Scientist: What is the target, and where does the starting nanobody sit on it? I have both sequences, numbered sequentially along each chain.
Target, a histidine kinase from Pyrobaculum, possibly one domain of it: MNAGAIASKNVICIKPSASILDAAKLMAQRNIGFLIVSSDCKRDLAGVISERDIIRAIASGIQPSEPVDNIMTRKVVYVYKDTPVWEIARLMRKYNIRHILVMDNGQIFGVISIRDLLKESDVIERLVEYAEERIDEISAHD
Starting binder, a 114-residue nanobody: QVQLQESGGGLVQAGGSLRLSCAASGSISGFIFMGWYRQAPGKQREFVAISQDRFINYAGSVKGRFTISRDNAKNTVYLQMNSLEPEDTAVYYCNVDTLDGDYWGQGTQVTVSA

Colleague: The site has two main parts: the target's stretch from Arg74 to Tyr80, and a helix presenting Arg90, Leu91, Lys94 and Tyr95. The binder's CDR2 lies along the first, with Gln52 and Phe55 at Tyr78. CDR3 reaches the helix, where Leu99 meets Leu91, and its Asp97 forms a salt bridge with Lys75. CDR1 adds Phe33, against Lys75, Val76, Val77 and Tyr95. All of this, structures and binding outcomes alike, comes from a prediction model; no assay has measured any of it.

Scientist: Consider glutamine 52 to asparagine with phenylalanine 55 to aspartate, both in CDR2. Does the pair raise, lower or preserve predicted binding?

Colleague: Lowers it, so the starting design remains the running best. Gln52 hydrogen-bonds with Tyr78 through both backbone and side chain, and Phe55 packs on the same tyrosine. The new pair gives no pose reliable enough to read contacts from. A likely factor is the swap of an aromatic ring for a small charged group at 55, though the two substitutions can't be separated.

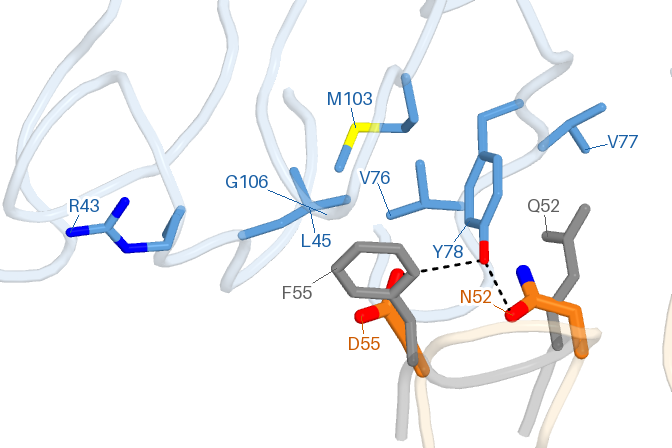
Glutamine 52 to asparagine and phenylalanine 55 to aspartate, near target Leu45, Val76 and Tyr78; old side chains are gray, new ones orange and target residues blue. Only one of the repeated predictions is pictured each time, with dashes for its possible hydrogen bonds; the discussion ignores those that don't recur across predictions.

Scientist: Suppose I introduce phenylalanine 33 to leucine in CDR1 and aspartate 97 to leucine in CDR3. What happens to binding?

Colleague: Predicted binding decreases sharply, and the running best stays. Phe33 covers Lys75, Val76, Val77 and Tyr95, while Asp97 pairs with Lys75 and hydrogen-bonds to Tyr95. Leucine at 97 has no charge to offer that lysine, which probably hurts. Phe33's share of the loss is unknown.

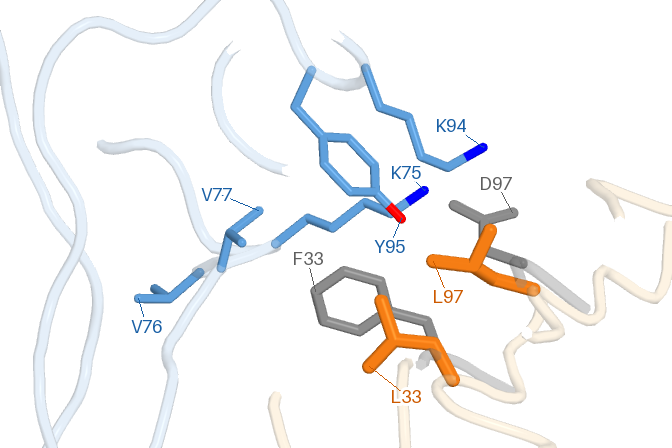
Phenylalanine 33 to leucine and aspartate 97 to leucine, laid onto the earlier design's pose beside target Lys75, Val76, Val77 and Tyr95.

Scientist: In terms of binding, is the variant with aspartate 97 to tryptophan and leucine 99 to aspartate an improvement or a regression over the running best?

Colleague: A large regression, by prediction; neither substitution is kept. Asp97 loses its negative charge next to Lys75, and Leu99, which packs on the target's Leu91, becomes charged. Both changes plausibly work against their surroundings, but the design doesn't say which matters more.

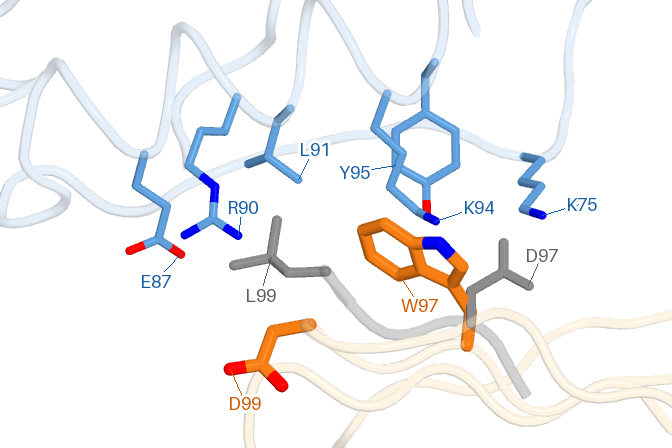
Aspartate 97 to tryptophan and leucine 99 to aspartate, laid onto the earlier design's pose beside target Lys75, Arg90, Leu91 and Tyr95.

Scientist: Could isoleucine 50 to glutamine in CDR2, together with aspartate 97 to tyrosine, boost binding?

Colleague: No, it is expected to reduce binding greatly, and the running best is unchanged. Ile50 packs on Lys75, the same lysine that Asp97 pairs with. Tyrosine is polar but can't replace the salt bridge, a probable part of the problem. The effect of glutamine 50 alone stays open.

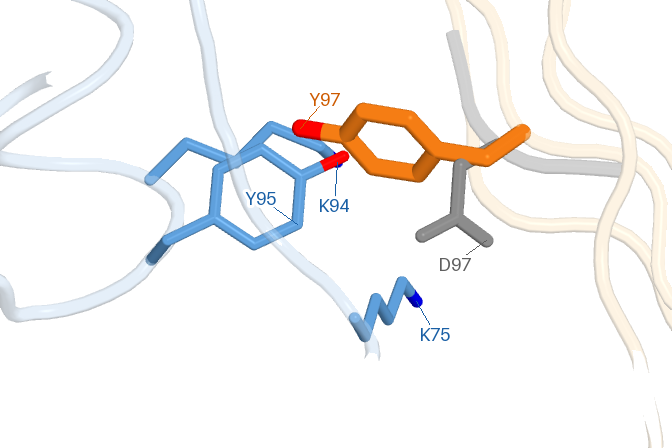
Aspartate 97 to tyrosine, laid onto the earlier design's pose beside target Lys75, Lys94 and Tyr95.

Scientist: Consider glutamine 52 to aspartate with its neighbor, aspartate 53 to glutamate. Does predicted binding rise, fall or hold?

Colleague: It falls steeply, so both are dropped. Gln52 is the residue bonded to Tyr78, and Asp53 hydrogen-bonds to the target's Tyr80. Aspartate 52 is shorter and charged, and glutamate 53 is longer than the residue it replaces. Either change of size could disturb these contacts; the data don't separate them.

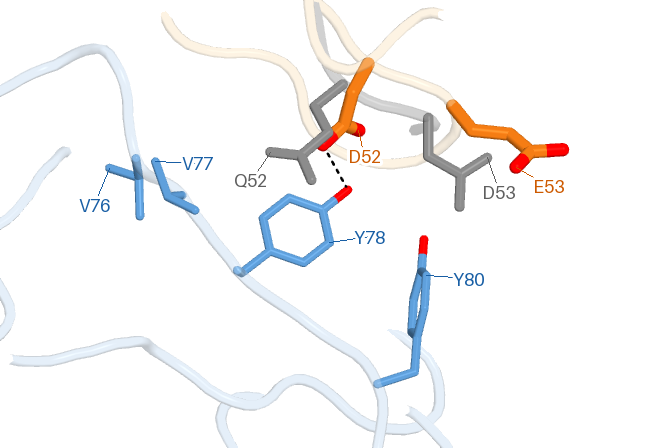
Glutamine 52 to aspartate and aspartate 53 to glutamate, near target Val77, Tyr78 and Tyr80.

Scientist: What happens to binding if I introduce phenylalanine 31 to tyrosine in CDR1 and glutamine 52 to lysine?

Colleague: Predicted binding increases, and both substitutions carry forward into a new running best. Position 31 has no steady target contact before or after. Lys52 keeps the backbone hydrogen bond to Tyr78 and still packs there, but the side-chain hydrogen bond is gone. Elsewhere, Leu99 now also packs on Arg90. These contacts don't clearly explain the gain.

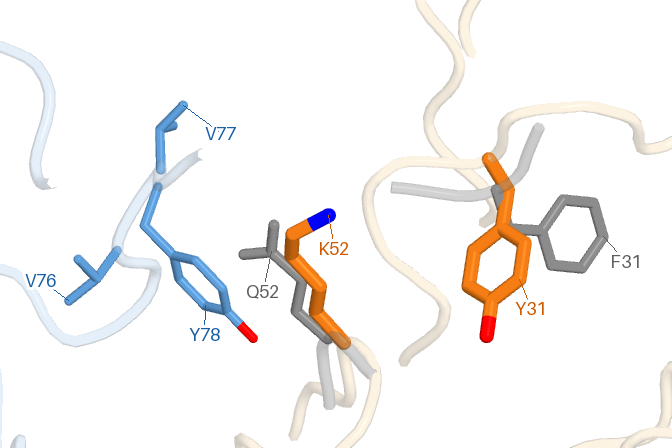
Phenylalanine 31 to tyrosine and glutamine 52 to lysine, near target Val76, Val77 and Tyr78.

Scientist: Against that running best, is lysine 52 to phenylalanine plus leucine 99 to glutamate an improvement or a regression?

Colleague: A severe regression, as modelled; Lys52 and Leu99 stay. Leu99 now packs on Glu87, Arg90 and Leu91. Glutamate puts a charge where a nonpolar side chain meets Leu91, a plausible cost. Phenylalanine 52 may contribute too, having lost lysine's polar end.

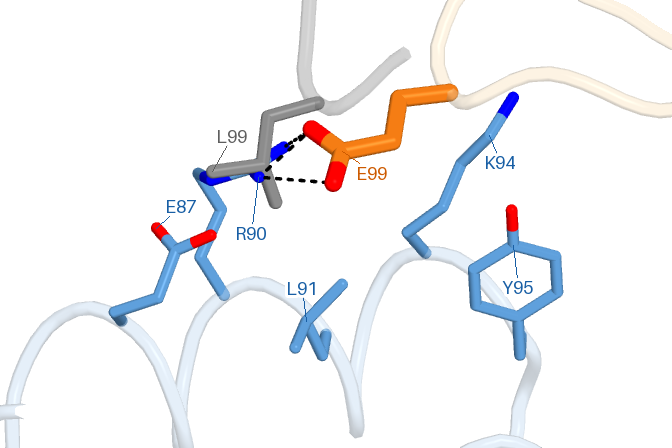
Leucine 99 to glutamate, near target Glu87, Arg90 and Leu91.

Scientist: Could lysine 52 back to glutamine, with phenylalanine 55 to arginine, strengthen binding?

Colleague: No, it likely weakens binding, and the running best holds. Gln52 shows the same contacts with Tyr78 that Lys52 does. Arg55 still touches Leu45 and Tyr78 but loses Phe55's contact with Val76. A charged side chain is probably a poorer match for this partly nonpolar patch, though the reversal at 52 may also matter.

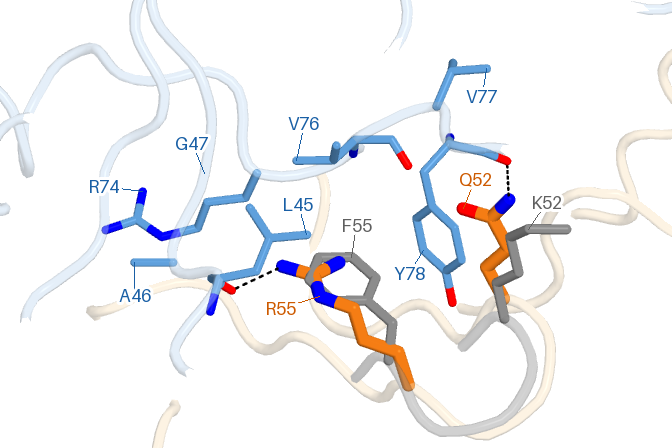
Lysine 52 to glutamine and phenylalanine 55 to arginine, near target Leu45, Val76 and Tyr78.

Scientist: Consider phenylalanine 55 to methionine with isoleucine 56 to threonine, also in CDR2. Does the pair raise, lower or preserve binding?

Colleague: Raises it, according to the prediction, and both carry forward. Met55 keeps Leu45 and Tyr78 but not Val76, and position 56 has no steady contact either way. The visible gain is at Tyr31, which now packs on Tyr78 and Leu91 and hydrogen-bonds to Tyr78's backbone. Ile32 gives up its contacts with Leu91, Lys94 and Tyr95. Why the shift occurs isn't clear from the contacts.

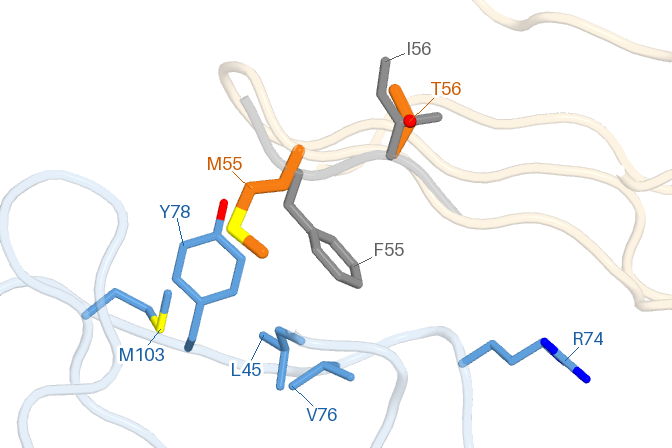
Phenylalanine 55 to methionine and isoleucine 56 to threonine, near target Leu45, Val76 and Tyr78.

Scientist: Suppose I introduce phenylalanine 33 to threonine and leucine 99 to aspartate. What happens to binding?

Colleague: A steep drop is predicted, so neither is adopted. Phe33 spans Lys75, Val76, Val77 and Tyr95, and Leu99 covers Glu87, Arg90 and Leu91. Threonine is much smaller and aspartate is charged, so the design probably loses nonpolar contact in two places at once.

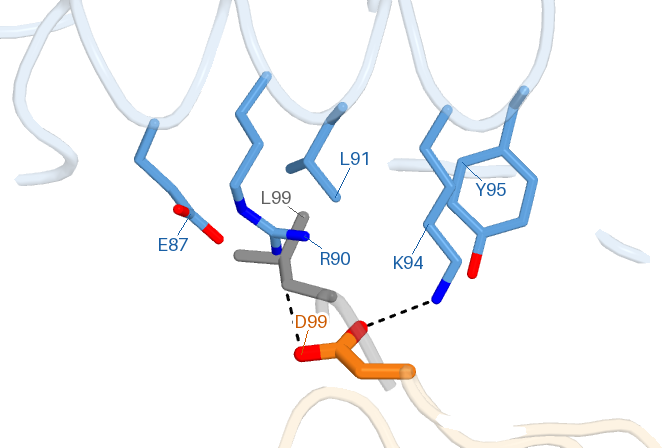
Leucine 99 to aspartate, near target Glu87, Arg90 and Leu91.

Scientist: In terms of binding, how does lysine 52 to leucine with aspartate 97 to tyrosine compare with the running best?

Colleague: Much worse, by prediction, and the running best stays. Asp97 now has salt bridges with both Lys75 and Lys94, besides contacting Tyr95. Tyrosine lacks the negative charge those lysines pair with, a likely cause. Leucine 52 also removes a polar end beside Tyr78, with an effect that can't be isolated here.

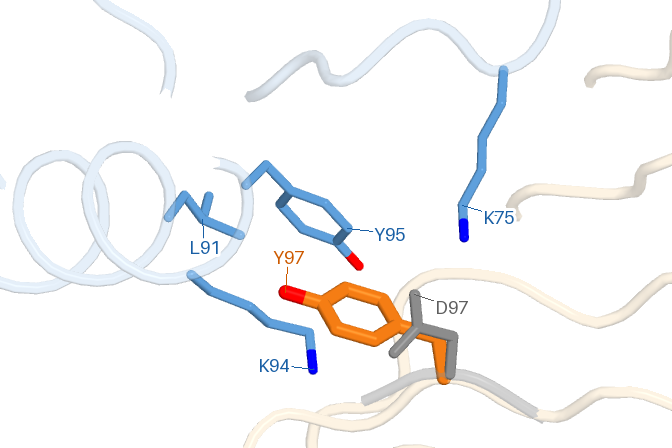
Aspartate 97 to tyrosine, laid onto the earlier design's pose beside target Lys75, Lys94 and Tyr95.

Scientist: Could leucine 99 to histidine and aspartate 102 to phenylalanine, both in CDR3, boost binding?

Colleague: No, a large loss is expected, and both are set aside. Asp102 has no steady contact in the running best, whereas Leu99 packs on Glu87, Arg90 and Leu91. Histidine is more polar than leucine, which may suit Leu91 poorly, but phenylalanine 102 can't be cleared of blame.

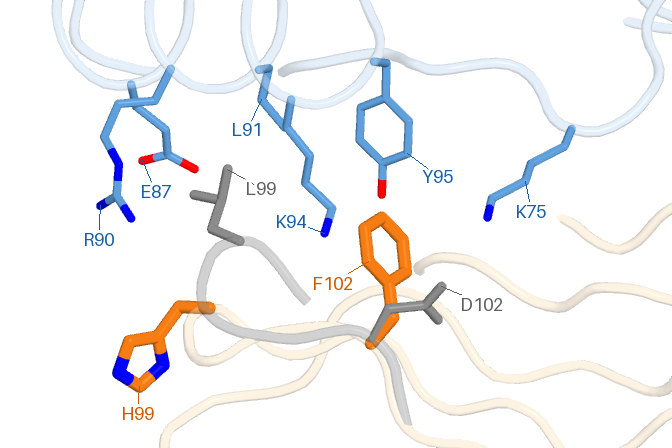
Leucine 99 to histidine and aspartate 102 to phenylalanine, laid onto the earlier design's pose beside target Glu87, Arg90, Leu91 and Lys94.

Scientist: Consider isoleucine 28 to leucine in CDR1 with threonine 98 to isoleucine in CDR3. Does binding change?

Colleague: It is predicted to stay about level, so the running best is kept as it was. Position 28 has no steady target contact. Position 98 meets Lys94 through a backbone hydrogen bond, which remains with isoleucine, so the side chain there probably matters little.

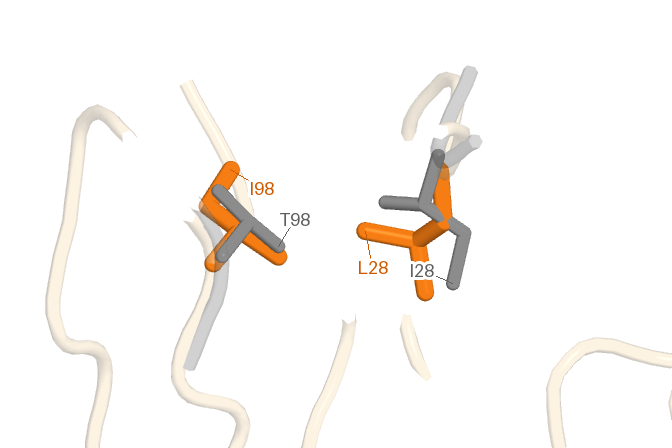
Isoleucine 28 to leucine and threonine 98 to isoleucine, with no target residue close enough to be drawn.

Scientist: What happens if I introduce methionine 55 to tryptophan, again with threonine 98 to isoleucine?

Colleague: Predicted binding increases, and both carry forward. Trp55 packs on Leu45, Val76 and Tyr78, and its side chain hydrogen-bonds to Leu45's backbone. Ile98 keeps the backbone bond to Lys94, and Gly101 adds another. Asn57 no longer packs on Arg74. Tryptophan's large aromatic surface is the likelier source of the gain, since isoleucine 98 made little difference alongside leucine 28, but that isn't proof.

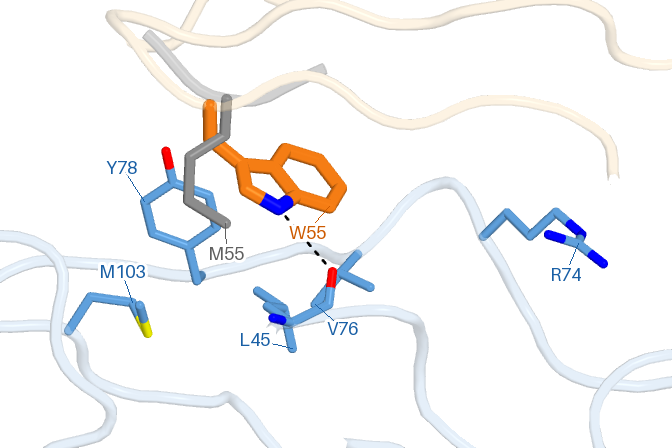
Methionine 55 to tryptophan, near target Leu45, Val76 and Tyr78.

Scientist: Is tyrosine 31 to isoleucine with tryptophan 55 to serine an improvement or a regression over this running best?

Colleague: A marked regression in the predictions; Tyr31 and Trp55 stay. Isoleucine 31 loses every steady contact that Tyr31 makes with Val77, Tyr78 and Leu91. Serine 55 reaches only Tyr78, and Asp97 loses its salt bridge with Lys94. Two large aromatic side chains shrink together, which probably costs contact area, but their shares can't be divided.

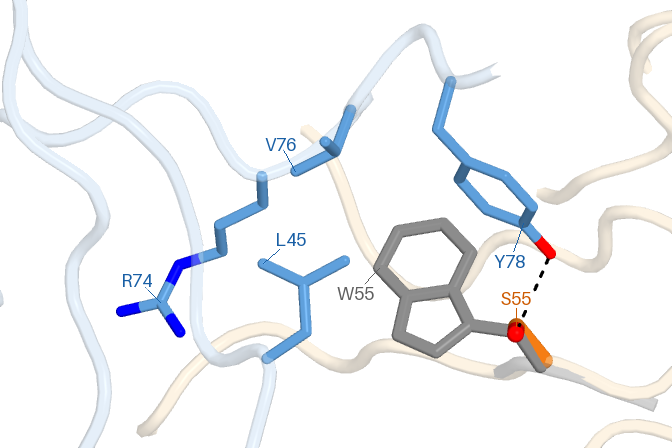
Tryptophan 55 to serine, near target Leu45, Val76 and Tyr78.

Scientist: Which design is best overall, and how does it differ from the start?

Colleague: The one carrying Tyr31, Lys52, Trp55, Thr56 and Ile98. It is predicted to bind far better than the starting design.
Best design: QVQLQESGGGLVQAGGSLRLSCAASGSISGYIFMGWYRQAPGKQREFVAISKDRWTNYAGSVKGRFTISRDNAKNTVYLQMNSLEPEDTAVYYCNVDILDGDYWGQGTQVTVSA

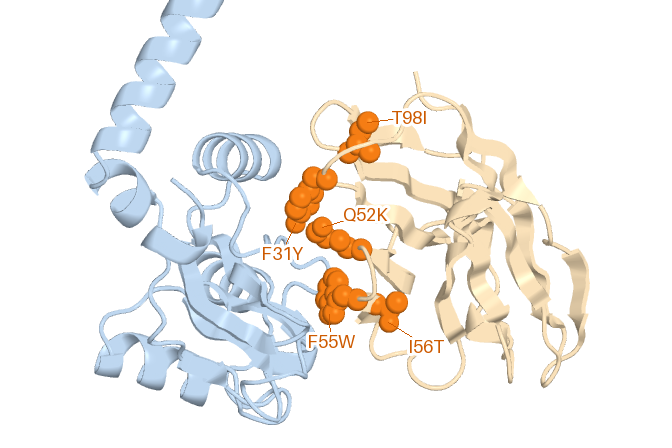
The whole complex of the final design, target pale blue and binder pale orange, with side chains that differ from the start as orange spheres.

Scientist: So what does this target want from a binder?

Colleague: The predictions favor these choices:

At 97, keep aspartate, facing Lys75 and Lys94. Leucine, tryptophan and tyrosine all accompany large losses, though always with a second substitution.

At 99, keep leucine against Leu91 and Arg90. Aspartate, glutamate and histidine all fare badly, again in pairs.

At 55, favor a broad nonpolar side chain over Leu45, Val76 and Tyr78. Tryptophan looks best; avoid aspartate, arginine and serine.

At 52, favor a long, polar side chain beside Tyr78. Lysine does best, while asparagine, aspartate, phenylalanine and leucine appear in weaker designs.

At 31, tyrosine can reach Tyr78 and Leu91. At 33, keep phenylalanine; leucine and threonine appear only in poor designs. Ile50 and Asp53 are worth keeping too, on thinner evidence, as each was changed only once and with a partner.

Positions 28, 56 and 98 seem more tolerant: none relies on a side-chain contact with the target.